Scientist: The target is Cupin, from Streptomyces: MTTPAHSPADESADVVSLDVLAQRLLSEAQASTAGRAGRTVAALPGLRATLIALHAGQELAEHQAPGAALLGCLTGWVRLATAEQEWALHQRTLIPIPPEPHRLIADTPAVVMLIVRLT

The starting nanobody, numbered sequentially rather than by an antibody scheme, is: QVQLVESGGGLVRPGGSLRLSCAASGSILDFLALGWYRQAPGKQRELVARIQNTGITDYADSVKGRFTISRDNAKNAVYLQMNSLKPEDTAVYYCNAVDLIRGGLVYWGQGTQVTVSS

This is the structural model for those sequences.
Amino acid sequence: MTTPAHSPADESADVVSLDVLAQRLLSEAQASTAGRAGRTVAALPGLRATLIALHAGQELAEHQAPGAALLGCLTGWVRLATAEQEWALHQRTLIPIPPEPHRLIADTPAVVMLIVRLT
Amino acid sequence: QVQLVESGGGLVRPGGSLRLSCAASGSILDFLALGWYRQAPGKQRELVARIQNTGITDYADSVKGRFTISRDNAKNAVYLQMNSLKPEDTAVYYCNAVDLIRGGLVYWGQGTQVTVSS
């Protein structure tokens, strides 16, 4: 059976277009009074990936990371800050999230991907 | 240890100009990015301008067309030329560096006061 190309859907297939979704989320964040928008892009047993758009100046605080987590930056500039250190991320960068209280600060309009192991 | 020292702040009238300088204790070639942030009383620190090692620049919308960031690799310095200054530009201006070698580690200067007032 050949693949049915008869229903070309939007970006809802197994492949997620991060660039397309990032632009949509940035527009949603600009329209939001909270100044952010998020979407789960993958949910597997024990693993979740979420795309988060922030307009400039937005900050997300987390008291602890749940288990192992990664933060990736797709566009813009963000800083990951702990009590002792800050790291800057721009497009195509990735950092393991320290297992301590931290803040995510958007210096520009930005989109990040948060990948978290669920326990 | 990286140290960043700002200079060139001061009092200026609206419409005037100032040039901020930031001297780094090491080679600025070791940084992914250099920039200027500012913080007015009661406000969050905000990005003003950044220049990446590739030469790509970013500016806050509020300063586009009025401010210019530049770097001088031989002098290990980054500059912010501020023209057409307005009272809302009044803030402490901080030099900022993002380490290329130390994986994005951020360094801050001590800050220099800019006051735009009639």

Colleague: Nothing here is measured in an assay; the structures and all effects on binding are a model's predictions.

Scientist: The first step is p.Ala33Tyr + p.Arg50Ile + p.Val98Leu. In the binder, Ala33 grazes the target's Trp77, Arg50 lies against that ring, and Val98 rests on target Ala88. What happens?

Colleague: The combination is predicted to be severely damaging. No reliable bound arrangement emerges, so there are no new contacts to read. Larger side chains at 33 and 98 may crowd the target, but no single swap can be blamed.

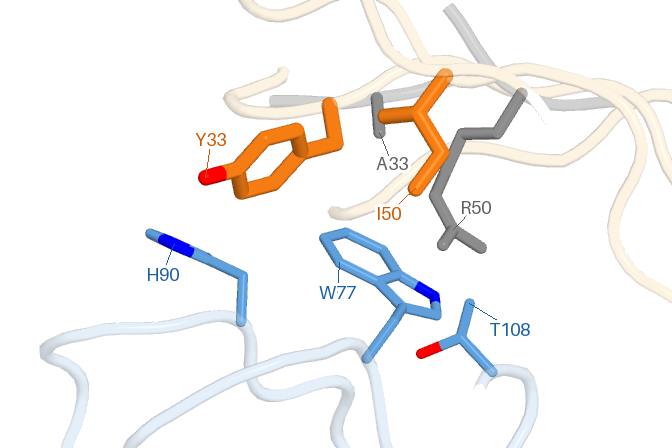
The swaps p.Ala33Tyr + p.Arg50Ile with target Trp77, His90 and Thr108, showing old side chains in gray, new ones in orange and target residues in blue. Throughout, dashed lines are the polar contacts of just the one model drawn; only those that persist from model to model count as bonds in the text.

Scientist: What about p.Leu32Phe + p.Gly104Asp? Binder Leu32, in CDR1, leans on target Trp77, while Gly104, in CDR3, hydrogen-bonds to target Ala88, backbone to backbone.

Colleague: That pair is predicted to be very damaging, and the nanobody's placement becomes uncertain. Phenylalanine might fit poorly against the tryptophan, or aspartate might bring negative charge too near the target's backbone oxygens.

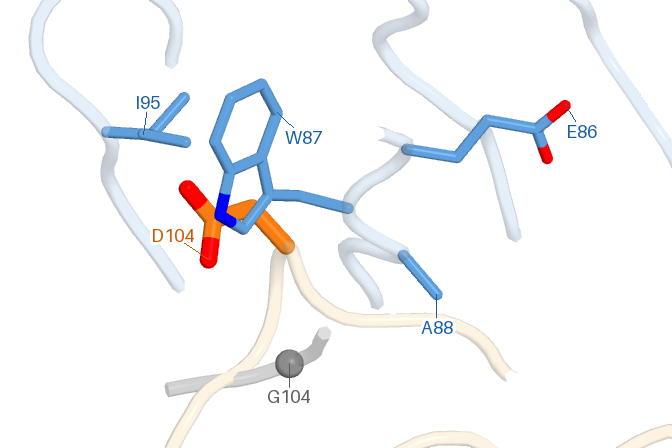
The p.Gly104Asp swap, overlaid on the earlier pose, with target Glu86, Trp87, Ala88 and Ile95.

Scientist: Next is p.Ala33Val + p.Asp58Glu. Both original binder residues only brush target Trp77.

Colleague: This step is predicted to be strongly damaging, with no convincing complex. Such faint contacts don't explain the loss, though position 33 may lack room for a branched side chain.

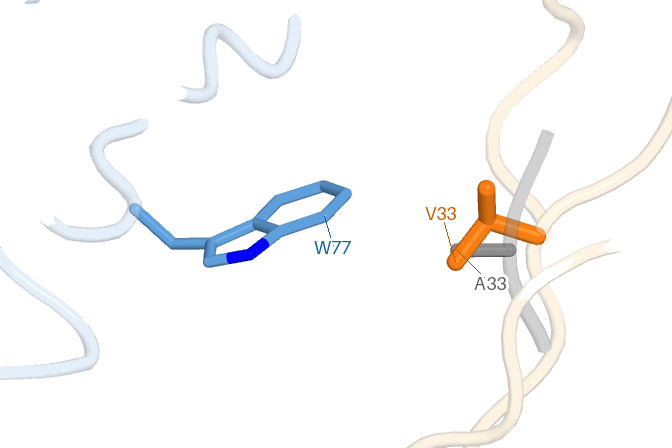
The p.Ala33Val swap beside target Trp77.

Scientist: And p.Arg50Lys + p.Gly104Val? These change the CDR2 residue lying on target Trp77 and the glycine bonded to target Ala88.

Colleague: Together they are predicted to be highly damaging, leaving the binding geometry unresolved. Lysine keeps the charge but lacks arginine's flat guanidinium group, which suits an aromatic face, and valine restricts the backbone. Either could matter.

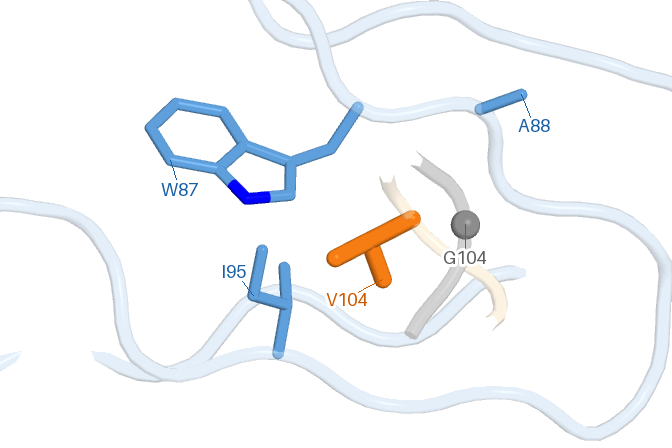
The p.Gly104Val swap with target Trp87, Ala88 and Ile95.

Scientist: Take p.Asp58Arg + p.Gly104Pro + p.Leu105Phe. Binder Asp58 skims the target's Trp77, Gly104 bonds to its Ala88, and Leu105 sits against its Gln85 and Trp87.

Colleague: The result is predicted to be severely damaging, and no dependable pose is found. Proline has no backbone amide hydrogen and could disrupt pairing with the target strand, although the other swaps may contribute.

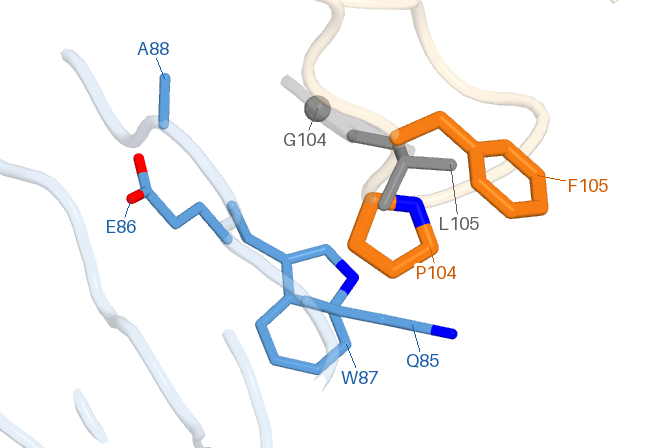
The swaps p.Gly104Pro + p.Leu105Phe, overlaid on the earlier pose, with target Gln85, Glu86, Trp87 and Ala88.

Scientist: How does p.Leu32Gln + p.Ala33Arg + p.Leu105Val fare? Binder Leu32 and, faintly, Ala33 meet target Trp77; Leu105 meets target Gln85 and Trp87.

Colleague: It is predicted to be very damaging, with no trustworthy interface. Making one leucine polar and shortening the other plausibly sacrifices hydrophobic packing, while arginine adds considerable bulk.

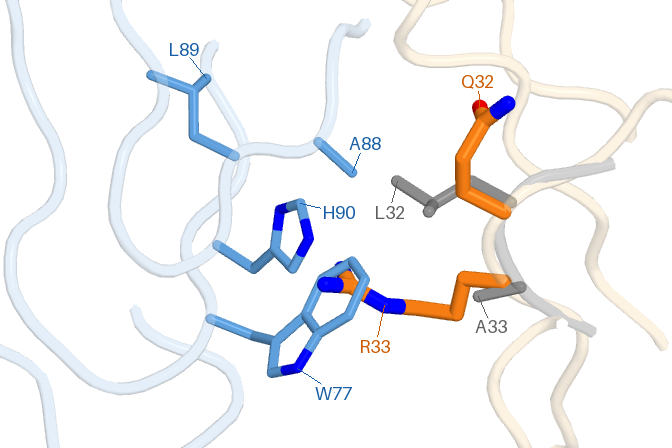
The swaps p.Leu32Gln + p.Ala33Arg, overlaid on the earlier pose, with target Trp77, Ala88, Leu89 and His90.

Scientist: What does p.Asp58Ser do, at the CDR2 position that just reaches target Trp77?

Colleague: It is predicted to be tolerated, with essentially no change, so the starting nanobody remains the best design so far. Serine makes no lasting target contact, suggesting that the aspartate contributes little.

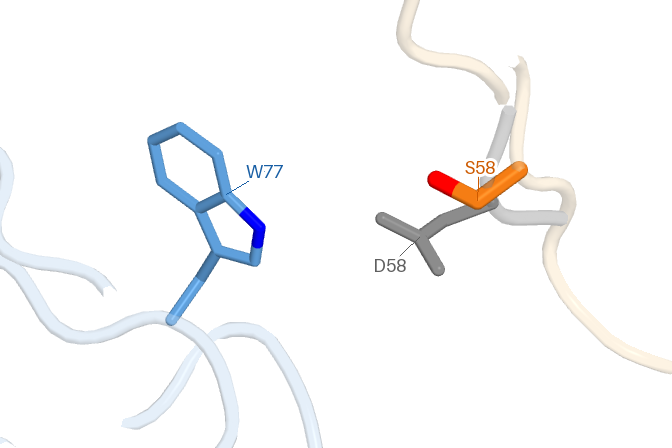
The p.Asp58Ser swap with target Trp77.

Scientist: Then comes p.Gly104Asn, at the glycine whose backbone pairs with target Ala88.

Colleague: This swap is predicted to be advantageous and is carried forward. Asparagine preserves the backbone pairing, and its side chain adds a hydrogen bond to the backbone of Ala88. That neutral amide probably fastens CDR3 more securely to the strand.

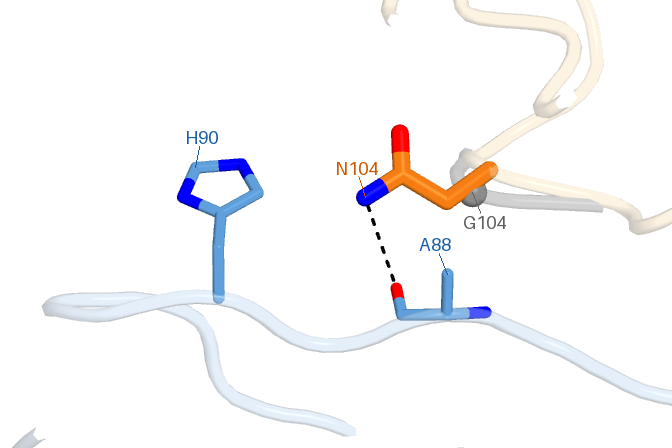
The p.Gly104Asn swap with target Ala88 and His90.

Scientist: On that background, what about p.Leu29Arg + p.Gln52Glu? Binder Leu29, in CDR1, has no persistent target contact, and Gln52, in CDR2, rests on target Trp77.

Colleague: The pair is predicted to be advantageous, and both join the best design so far. Arg29 likewise makes no steady contact, and Glu52 still lies on the tryptophan. The contacts don't explain the gain or show which swap supplies it.

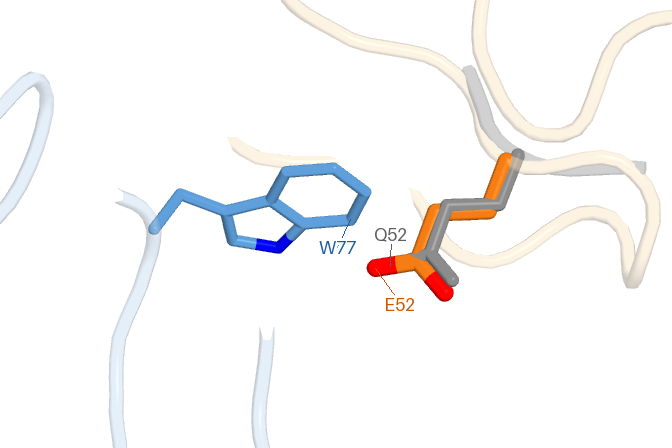
The p.Gln52Glu swap beside target Trp77.

Scientist: Next is p.Ile56Thr + p.Asp58Ser + p.Asp99Ser. Binder Asp58 now grazes target Thr108; Ile56 in CDR2 and Asp99 in CDR3 have no regular target partner.

Colleague: This step is predicted to be advantageous, so all three are kept. None of the new residues steadily touches the target. Small polar side chains might help the loops indirectly, but serine at 58 makes little difference alone in the earlier step, and the cause stays open.

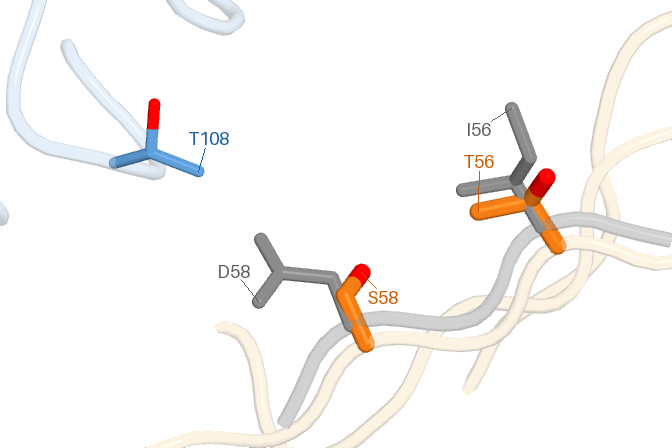
The swaps p.Ile56Thr + p.Asp58Ser with target Thr108.

Scientist: Consider p.Arg50Lys + p.Asn104Leu + p.Val106Asn. Binder Arg50 now forms a salt bridge with target Asp107 besides covering Trp77, and Asn104 bonds to target Ala88. Binder Val106 pairs with the backbone of target Glu86 and nestles among Arg79, Glu86, Trp87 and Ala88.

Colleague: Against the best design so far, that is predicted to be severely damaging. The complex cannot be placed with confidence. Leucine has no side-chain hydrogen bond to offer, and asparagine at 106 puts a polar group in a packed spot, so several losses may combine.

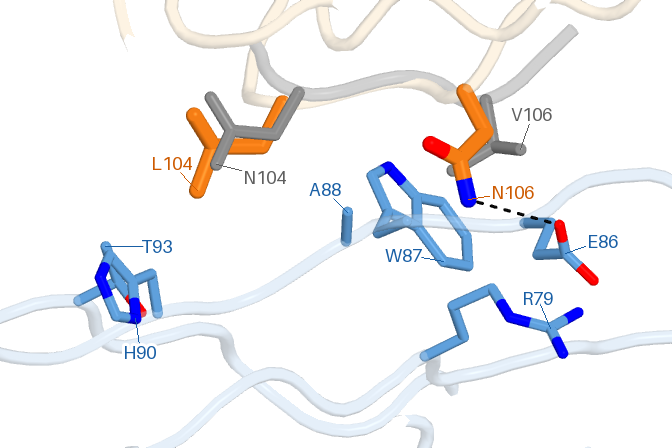
The swaps p.Asn104Leu + p.Val106Asn with target Arg79, Glu86, Trp87 and Ala88.

Scientist: And p.Leu32Met + p.Arg50Lys + p.Gly103Asp? Binder Leu32 and Arg50 contact target Trp77, the arginine also bridges to target Asp107, and Gly103 in CDR3 brushes target Trp87.

Colleague: These are predicted to be highly damaging, again without a settled pose. Every variant with lysine at 50 fares this way, hinting that charge alone is insufficient, but lysine never appears without other swaps.

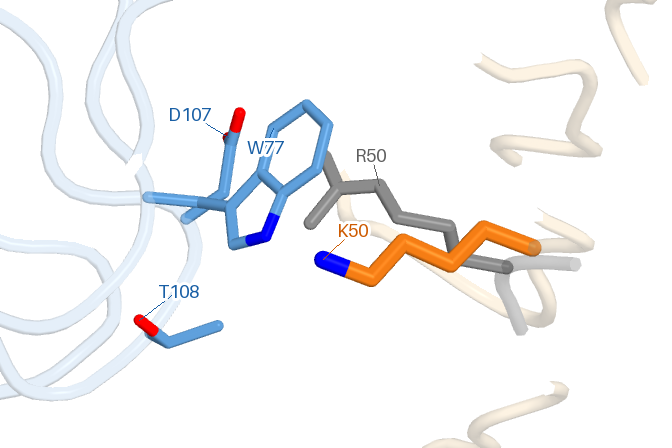
The p.Arg50Lys swap with target Trp77, Asp107 and Thr108.

Scientist: What of p.Ala33Ile + p.Arg50Ser + p.Val106Ala? Binder Ala33 lightly touches the target's Trp77, Arg50 engages its Trp77 and Asp107, and Val106 lies against its Arg79 and the Glu86 strand.

Colleague: The set is predicted to be strongly damaging, and no credible interface remains. Serine is probably too short to replace arginine, and alanine would fill less space than valine. Isoleucine could add crowding.

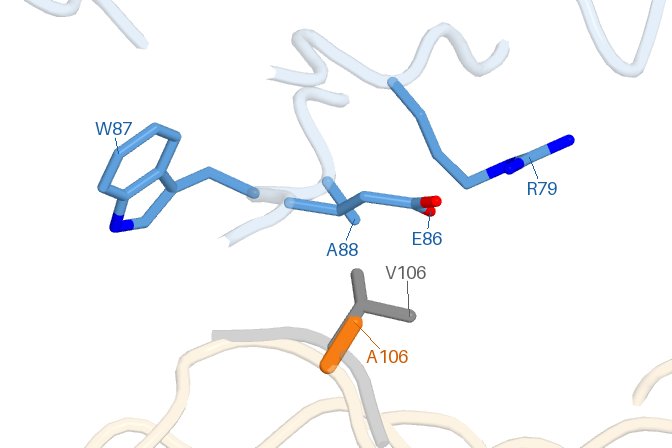
The p.Val106Ala swap, overlaid on the earlier pose, with target Arg79, Glu86, Trp87 and Ala88.

Scientist: Within CDR3, there is p.Val98Met + p.Gly103Pro. Val98 sits on target Ala88, and Gly103 skims target Trp87.

Colleague: That change is predicted to be very damaging, leaving the docking in doubt. Methionine may be too long for the space, or proline may bend the loop just before its pairing with the target.

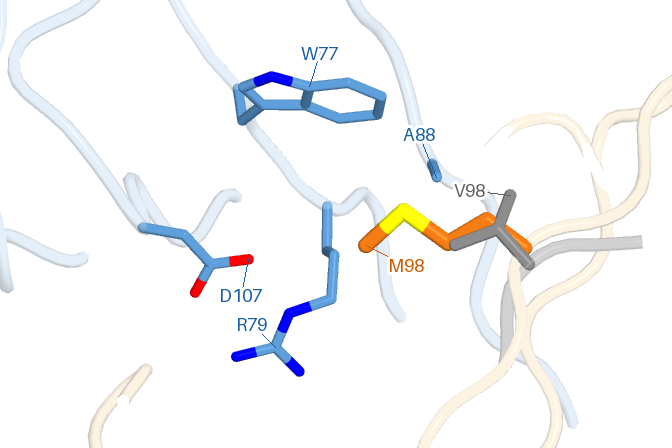
The p.Val98Met swap with target Trp77, Arg79, Ala88 and Asp107.

Scientist: How about p.Phe31Met? This CDR1 phenylalanine has no sustained contact with the target.

Colleague: Methionine is predicted to be tolerated, making no real difference, and is not kept. It finds no steady partner either, so this side chain probably lies outside the interface.

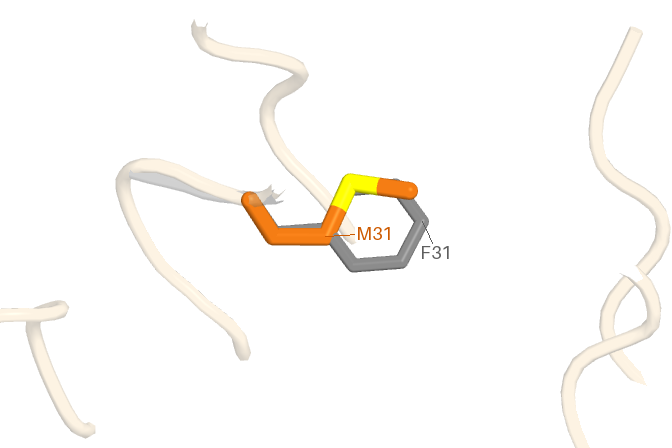
The p.Phe31Met swap, with no target residue near enough to draw.

Scientist: What follows from p.Leu32Ile + p.Leu105Phe? The first leucine lies on target Trp77, the second on target Gln85 and Trp87.

Colleague: The pair is predicted to be damaging. Binder Ile32 only grazes target Trp77 and His90, while Phe105 keeps target Gln85 but loses Trp87. Packing thins at both tryptophans, suggesting that shape matters as well as hydrophobicity.

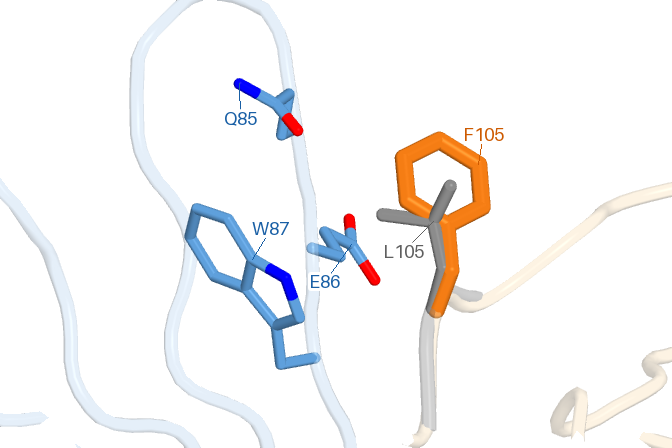
The p.Leu105Phe swap with target Gln85, Glu86 and Trp87.

Scientist: Now take p.Arg50Met + p.Asn104Ser. Binder Arg50 contacts target Trp77 and Asp107, and Asn104 hydrogen-bonds to target Ala88.

Colleague: This is predicted to be severely damaging. Ser104 retains the bonding to Ala88, Met50 still covers Trp77, and binder Glu52 gains a hydrogen bond to that tryptophan. The salt bridge to Asp107 disappears, which is the likeliest cause, though the swaps aren't separated.

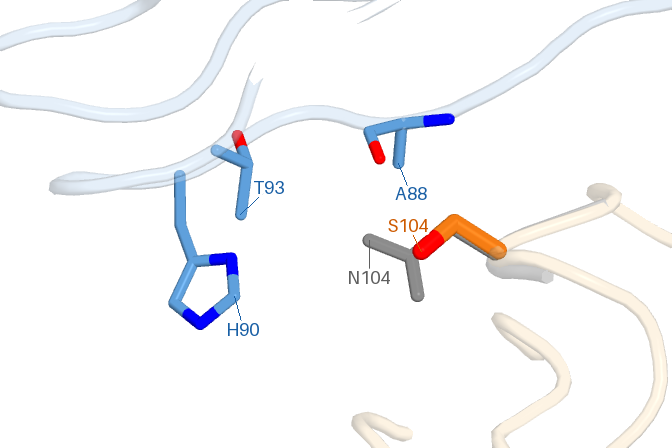
The p.Asn104Ser swap with target Ala88, His90 and Thr93.

Scientist: And p.Asn104Gly? The asparagine holds target Ala88 through its backbone and side chain.

Colleague: Returning to glycine is predicted to be damaging. The backbone pairing survives but the side-chain bond goes, supporting the idea that this bond accounts for asparagine's benefit.

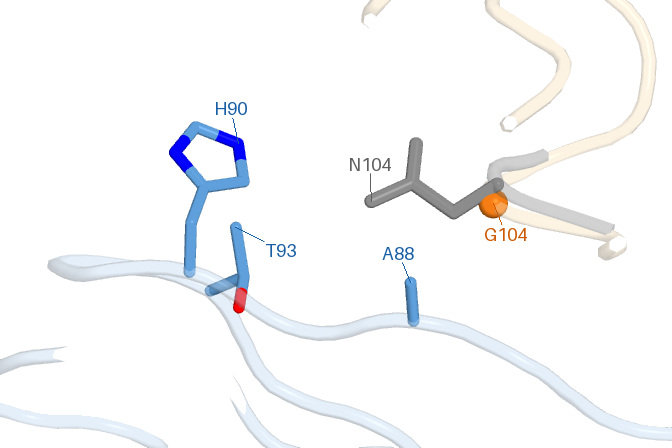
The p.Asn104Gly swap with target Ala88, His90 and Thr93.

Scientist: Which design comes out best overall?

Colleague: The one carrying p.Leu29Arg + p.Gln52Glu + p.Ile56Thr + p.Asp58Ser + p.Asp99Ser + p.Gly104Asn. Together these are predicted to be highly advantageous over the start, with a confidently modelled interface. Its sequence is: QVQLVESGGGLVRPGGSLRLSCAASGSIRDFLALGWYRQAPGKQRELVARIENTGTTSYADSVKGRFTISRDNAKNAVYLQMNSLKPEDTAVYYCNAVSLIRGNLVYWGQGTQVTVSS

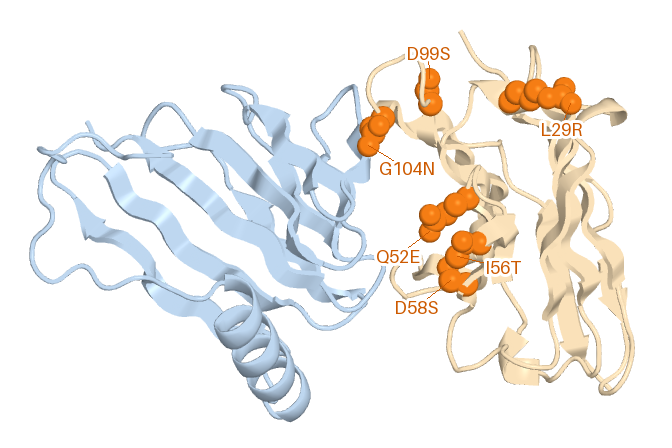
The whole final complex, with the target pale blue, the binder pale orange and side chains that differ from the start as orange spheres.

Scientist: So what does this target want from a binder?

Colleague: The predictions favor a CDR3 that pairs with the target's backbone, through binder Val106 at Glu86 and binder Asn104 at Ala88, where the side-chain hydrogen bond is the best-isolated gain. They also favor aliphatic packing from binder Val98, Leu105 and Val106.

Around target Trp77, they favor binder Leu32, Glu52 and Arg50, the arginine also offering a salt bridge to target Asp107. The binder's framework takes part too: Tyr37 and Leu47 meet the target's Asp107, while Trp108 rests on its Arg79 and hydrogen-bonds to its Glu86.

Binder positions 29, 31, 56, 58 and 99 accept some change. The predictions argue against replacing Arg50, enlarging Ala33, reshaping the packed leucines and valines, or putting proline or aspartate at 103 or 104, although each of those warnings rests on combined swaps.